Student: The target is a putative pterin-4-alpha-carbinolamine dehydratase from an Elusimicrobiota bacterium.

Target sequence: MESAQKELSELADLEFTPYHPGSPIPQDEGLSIILDQLGGGWSIDAKRRLVKEFRFKDFREALAFADRVGEFAESVHHHPEITVGWGFAKVSVWTHAIDGLCESDFVFAAKVDALE

Starting nanobody, numbered sequentially: QVKLEESGGGSVQAGGSLRLSCAASGHTIRYSIVGWFRQVPGKEREGVARILAGSYYTWYADSVRDRFTISQDNAKNTVYLQMNSLKLEDTAIYYCTLRLPAGGGGRPREDVWGQGTQVTVSS

This is the structural model for those sequences.
């Protein structure tokens, strides 16, 4: 009986909607609370990007994952930076319009976890 | 202590509407996932709708999509569920839930649940 199970944030269930210009932007405390809801090894880097490195057996698996992330990004019109190397893919996402993070980036990240 | 109070349940004929309310106290709901579950006695609870409070990010079960609408009033620390075009199968006890951040010591997150409000749909 297969028992392997990854933990997925309930944020992954939410319907993705792009940032609406003029909407309130979470302050640092709010971002920290939402990051806690997301979990899953995501972090916020010094440039206010939401980042995670995914590990794989080899380059082929990492590239296949990056392709799935790319297809999802196209479907929701929200695009991360993706770095692929041997055994890893790093995903970096943010909202360009505000040069920072809002709720949409966290929903996006949660759905990327569901593609792994 | 965090508490959730549901209200707005009752009896209604099929095709009718009800609006449920969930008032939270002891915790500001903004940036938390607040949701509605329902349970028919003898069956497992099922998710109905969720919202990331303070935002417009929502989720609905397929069975209620386009009939139910979740919304919020942050000033009242309250979440609502507008239920339209009610069907017999919508009869259940409806529970509001709020997901709290994980506690100290590495324990899993814990959901806070209201006591439930009965919705009964008759033909």

Tutor: Every structure and outcome here is a model's prediction, plausible but untested.

Student: What does Ser32 to Phe do in the binder's CDR1?

Tutor: Ser32 only grazes target Gln37. The candidate ranks better and becomes the current lead. Phe32 rests against target Ile33, probably adding useful nonpolar contact.

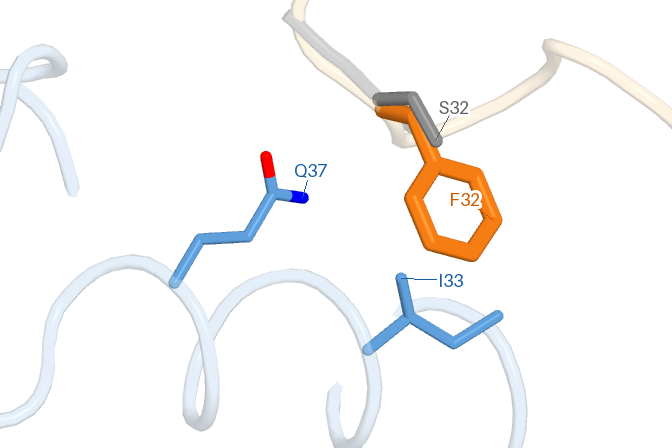
Ser32 to Phe beside target Ile33 and Gln37, with the old side chain gray, the new orange and target residues blue. Each close-up shows one of several predicted models, with close polar atoms joined by dashes; the discussion ignores those that don't recur across predictions.

Student: Next come Arg50 to Glu and Gly54 to Ser, in CDR2.

Tutor: Arg50 forms salt bridges with target Glu10 and Asp13, while Gly54 brushes target Glu103. This scores far below the current lead, with no reliable docking. Facing acids with another acid is the likely problem, though the edits aren't separated.

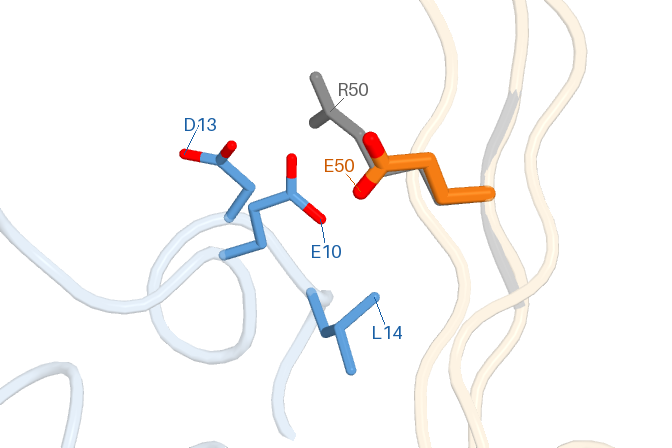
Arg50 to Glu, overlaid on the earlier pose, near target Glu10 and Asp13.

Student: And Thr58 to Asp?

Tutor: Thr58 hydrogen-bonds to target Glu15, backbone to backbone. The ranking hardly moves, so Thr stays. Asp keeps the bond, which needs no particular side chain.

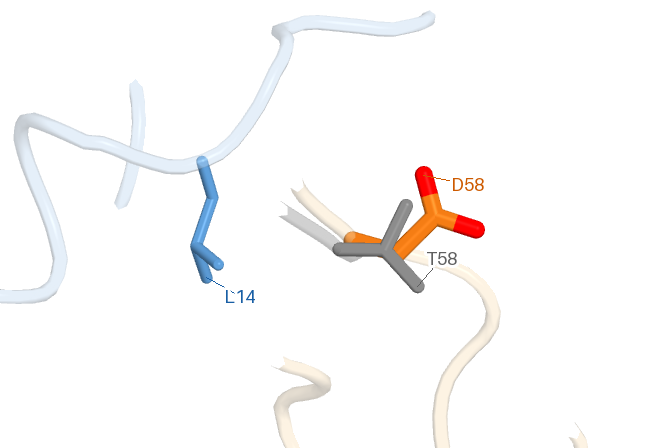
Thr58 to Asp near target Leu14.

Student: What about Ile33 to Tyr with Arg109 to Asn?

Tutor: Binder Ile33 lies against target Glu10 and Leu11, its backbone bonding to target Gln37. Arg109, in CDR3, touches Gln37 and bonds to the target's Asp36 backbone. The pair ranks far worse, and the model cannot place it confidently. Either crowding at 33 or lost reach at 109 could be responsible.

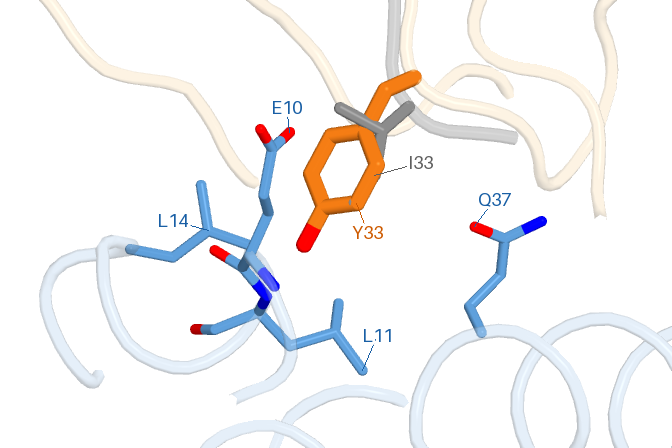
Ile33 to Tyr among target Glu10, Leu11, Leu14 and Gln37.

Student: Tyr31 to Val with Arg99 to Tyr?

Tutor: Tyr31 covers target Pro26, Gly30, Ile33 and Ile34, with a backbone bond to Gln37. Arg99, in CDR3, pairs with target Glu10. The candidate scores far below the current lead and finds no dependable pose. Giving up both a broad ring and a salt bridge may be too much.

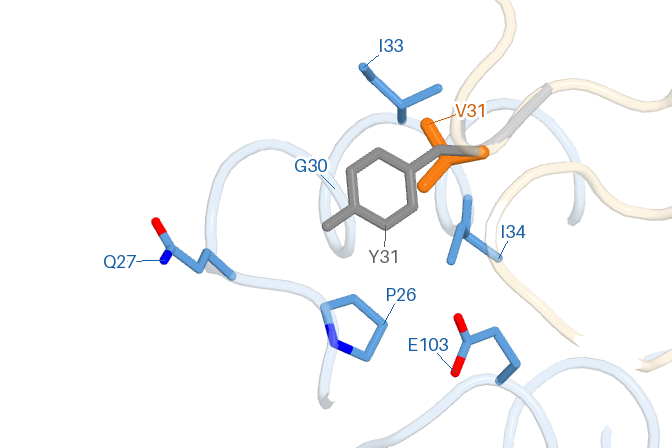
Tyr31 to Val near target Pro26, Gly30, Ile33 and Ile34.

Student: Suppose we take Phe32 to Ser and Gly54 to Arg.

Tutor: Phe32 leans on target Ile33, and Gly54 skims target Glu103. A far weaker binder is expected, its placement uncertain. Since the starting design docks with Ser32, bulky Arg54 is the likelier obstacle.

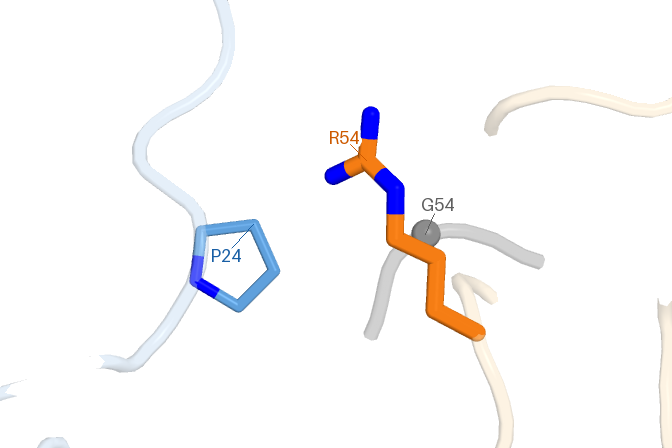
Gly54 to Arg near target Pro24.

Student: How does Tyr56 to Arg fare, in CDR2?

Tutor: Tyr56 touches target His20. The candidate ranks about level, leaving the current lead in place. Arg also reaches His20, so the ring seems dispensable.

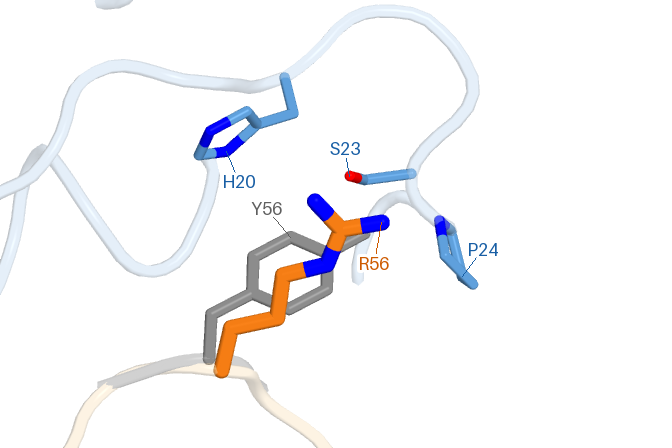
Tyr56 to Arg near target His20, Ser23 and Pro24.

Student: And Tyr56 to Asp?

Tutor: Starting from that same His20 contact, this ranks worse. Asp makes no lasting contact, and its negative charge may suit this acidic target poorly.

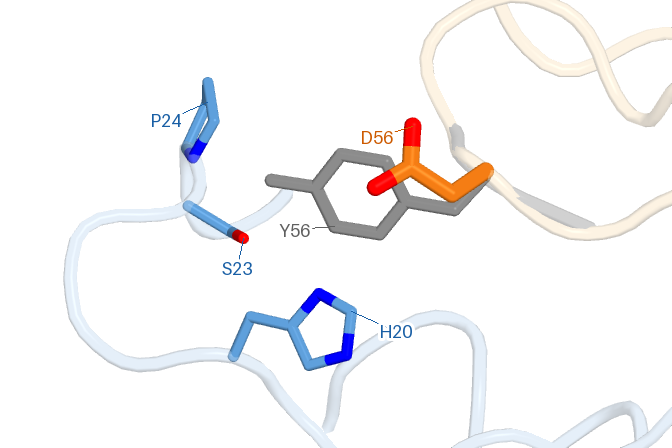
Tyr56 to Asp near target His20, Ser23 and Pro24.

Student: What happens with Tyr31 to Leu and Phe32 to Tyr?

Tutor: Tyr31 spans the target from Pro26 to Ile34, and Phe32 meets target Ile33. Together the edits score far below the current lead. Tyr32 adds contact with target Gln37, but Leu31 loses Pro26 and the backbone bond to Gln37. Those losses may explain the drop, though neither edit is isolated.

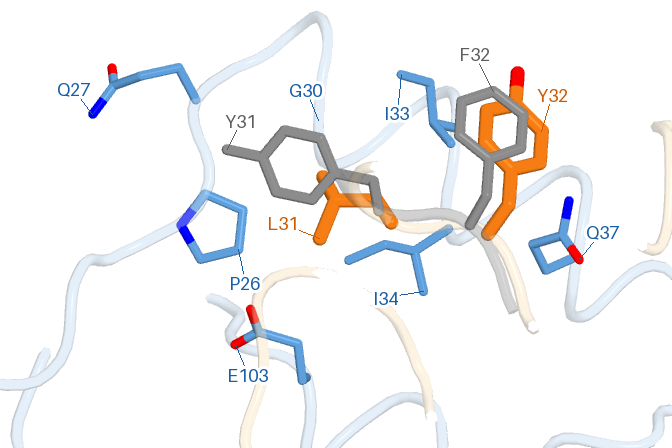
Tyr31 to Leu and Phe32 to Tyr near target Pro26, Ile33 and Gln37.

Student: What about Ile33 to Tyr alone?

Tutor: Binder Ile33 nestles against target Glu10 and Leu11. The candidate ranks far worse, without a trustworthy pose. Tyr is probably too large here, and this edit alone could account for the earlier result with Asn109.

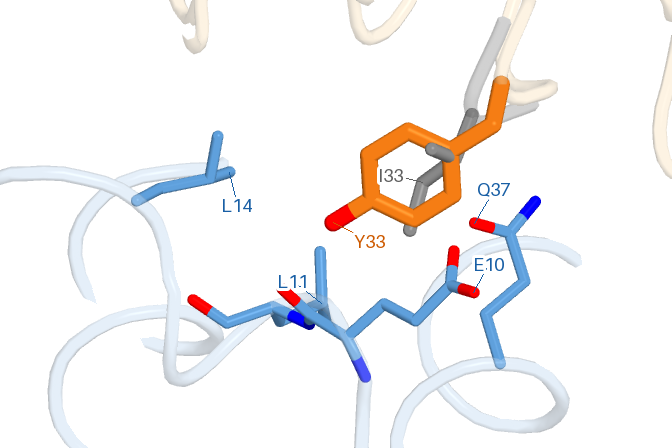
Ile33 to Tyr beside target Glu10, Leu11, Leu14 and Gln37.

Student: Next is Gly54 to Ser with Tyr57 to Phe.

Tutor: Gly54 is just within reach of target Glu103. Tyr57, also in CDR2, contacts target Leu14, Thr17, Glu103, Ser104 and Val107, and bonds to Thr17's backbone. The pair is expected to be a weaker binder. Ser54 gains a hydrogen bond to Glu103, while Phe57 adds target Phe16 but loses the Thr17 bond. The contacts don't settle the cause. Still, docking survives Ser54, which further implicates Glu50 earlier.

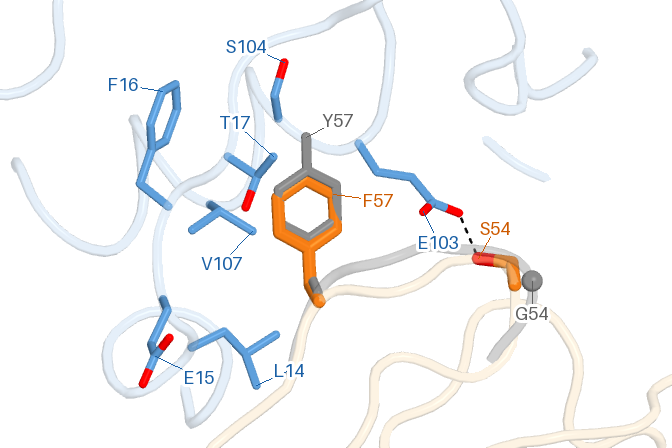
Tyr57 to Phe and Gly54 to Ser near target Leu14, Phe16, Thr17 and Glu103.

Student: And Arg30 to Leu with Tyr57 to Ala?

Tutor: Arg30, in CDR1, grazes target Pro24, and Tyr57 has the broad contacts just described. This scores above the current lead, so both edits carry forward. Leu30 has no persistent contact, and Ala57 keeps only target Leu14. Contacts don't explain the gain, but Tyr57 is evidently replaceable.

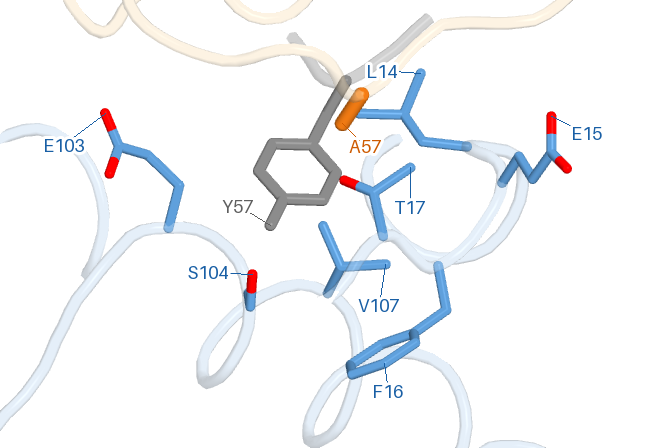
Tyr57 to Ala near target Leu14, Thr17, Glu103 and Val107.

Student: What do Tyr31 to His and Ile33 to Phe give?

Tutor: Tyr31 covers target Pro26, Gly30, Ile33 and Ile34, while binder Ile33 meets target Glu10 and Leu11. The result ranks worse. His31 loses Ile34, Phe33 adds target Leu14, and the pose shifts, parting binder Leu52 from Leu11. A ring at 33 may push the binder aside, though His31 could contribute.

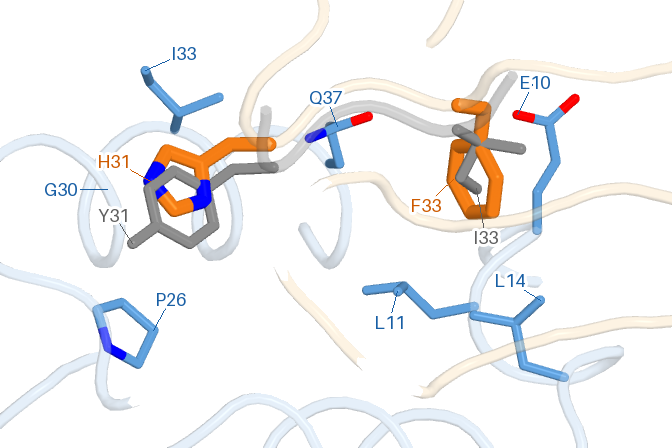
Tyr31 to His and Ile33 to Phe near target Leu11, Leu14, Pro26 and Ile33.

Student: Thr58 to Ser?

Tutor: Thr58 has its backbone bond to target Glu15. The candidate scores about even and isn't kept. Ser preserves the bond, again suggesting that the backbone does the work.

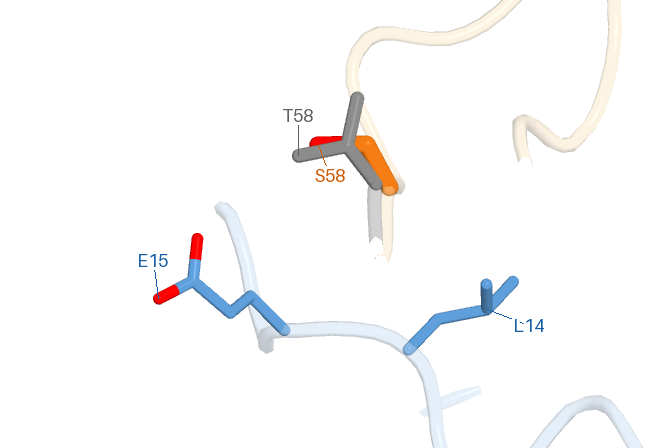
Thr58 to Ser beside target Leu14 and Glu15.

Student: In CDR3, what about Gly106 to Ser and Arg107 to Lys?

Tutor: Gly106 has no regular contact, and Arg107 touches target Glu7. The ranking is essentially unchanged, and the current lead stands. Neither new residue holds on to the target, so the Glu7 contact appears to matter little.

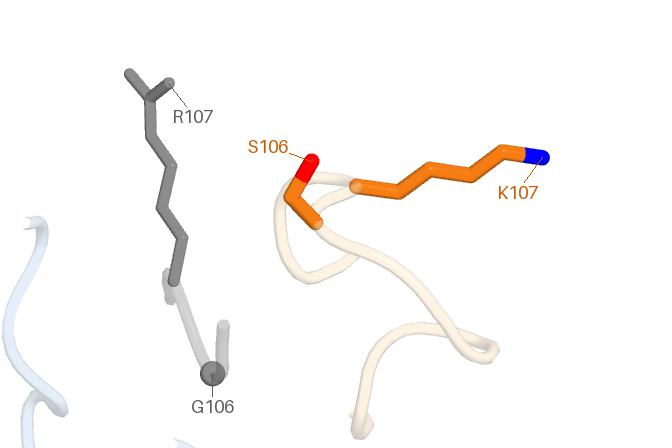
Arg107 to Lys and Gly106 to Ser, with the old binder overlaid on the new pose and no target residue close enough to draw.

Student: And Ala57 to Leu?

Tutor: Ala57 touches only target Leu14. This is expected to be a stronger binder and becomes the current lead. Leu reaches target Thr17, Glu103 and Val107, probably filling space that Ala leaves empty without the bulk of a ring.

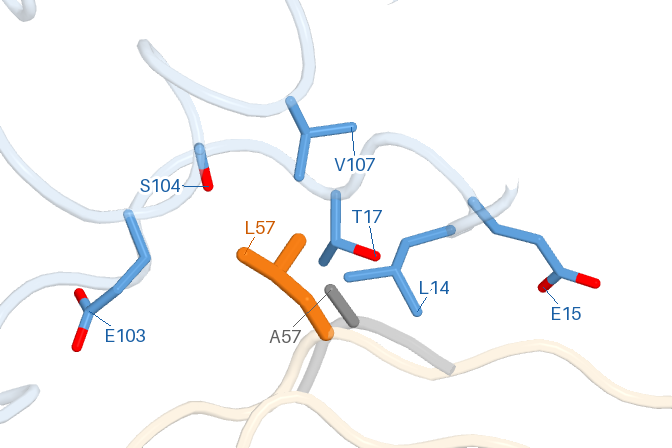
Ala57 to Leu among target Leu14, Thr17, Glu103 and Val107.

Student: How about Ser55 to Asn, in CDR2?

Tutor: Ser55 sits against target Glu103. The candidate scores below the current lead, although Asn keeps that contact and adds a hydrogen bond. Contacts give no clear reason; perhaps the bond doesn't repay stripping water from these polar groups.

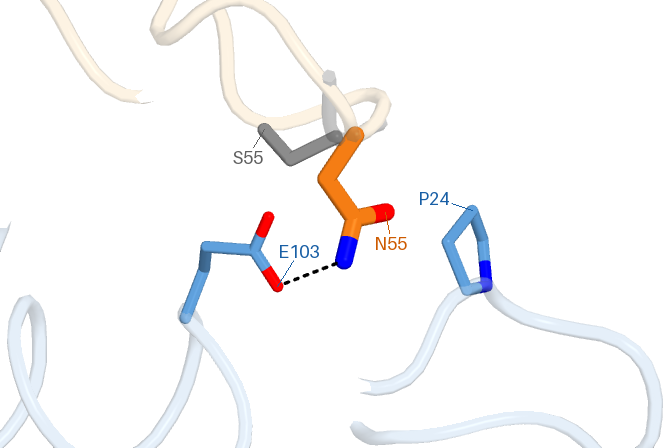
Ser55 to Asn near target Pro24 and Glu103.

Student: What about Phe32 to Ile with Tyr56 to Ser?

Tutor: Phe32 now contacts target Ile33 and Gln37, while Tyr56 no longer has a stable partner. The candidate ranks better and takes over as the current lead. Ile32 only skims those residues, and Ser56 brushes target Thr17. Backbone bonds appear from binder Ile33 to target Gln37 and from binder Ala102 to target Asp36. Smaller side chains may let the loops settle, but neither edit can be credited alone.

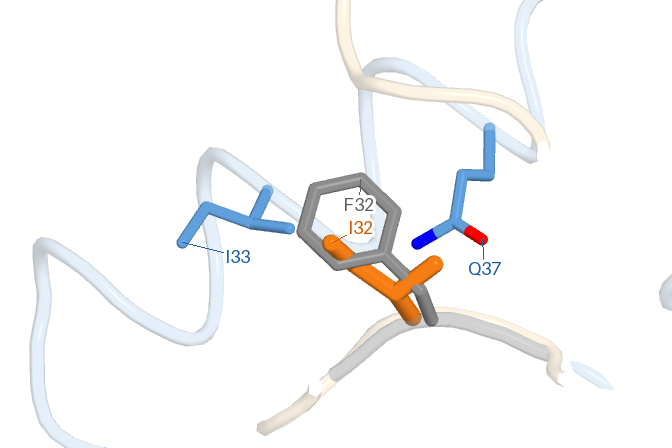
Phe32 to Ile beside target Ile33 and Gln37.

Student: Which design is best overall?

Tutor: That last one, which ranks far better than the start and has a confidently predicted interface. Its net edits are Arg30 to Leu, Ser32 to Ile, Tyr56 to Ser and Tyr57 to Leu.

Final sequence: QVKLEESGGGSVQAGGSLRLSCAASGHTILYIIVGWFRQVPGKEREGVARILAGSSLTWYADSVRDRFTISQDNAKNTVYLQMNSLKLEDTAIYYCTLRLPAGGGGRPREDVWGQGTQVTVSS

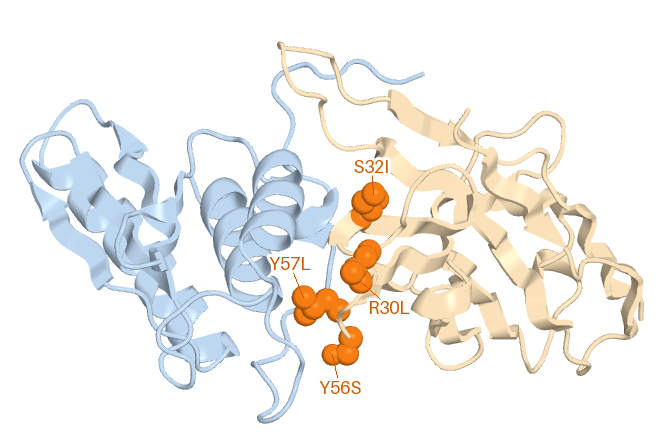
The whole final complex, with the target pale blue, the binder pale orange and side chains that differ from the start as orange spheres.

Student: So what does this target want from a binder?

Tutor: The predictions favor Tyr31 spread over target Pro26, Gly30, Ile33 and Ile34, and a compact Ile at binder position 33 against target Glu10 and Leu11. They favor a medium nonpolar side chain, Leu, at 57, among target Leu14, Thr17, Glu103 and Val107. Position 32 does well with Phe or, alongside Ser56, with Ile.

Positive charge appears to suit the acidic surface: binder Arg50 pairs with target Asp13, and Arg109 with Asp36. Binder Trp59 covers target Asp13 and Leu14, while Leu52 and Ser55 meet target Glu103. Position 58 bonds through its backbone and tolerates Thr, Ser or Asp.

The predictions argue against Tyr at 33, Asn at 55 and Asp at 56. Less certainly, since these come in paired edits, they argue against Phe at 33, replacing Tyr31, an acid at 50 and anything larger than Gly at 54.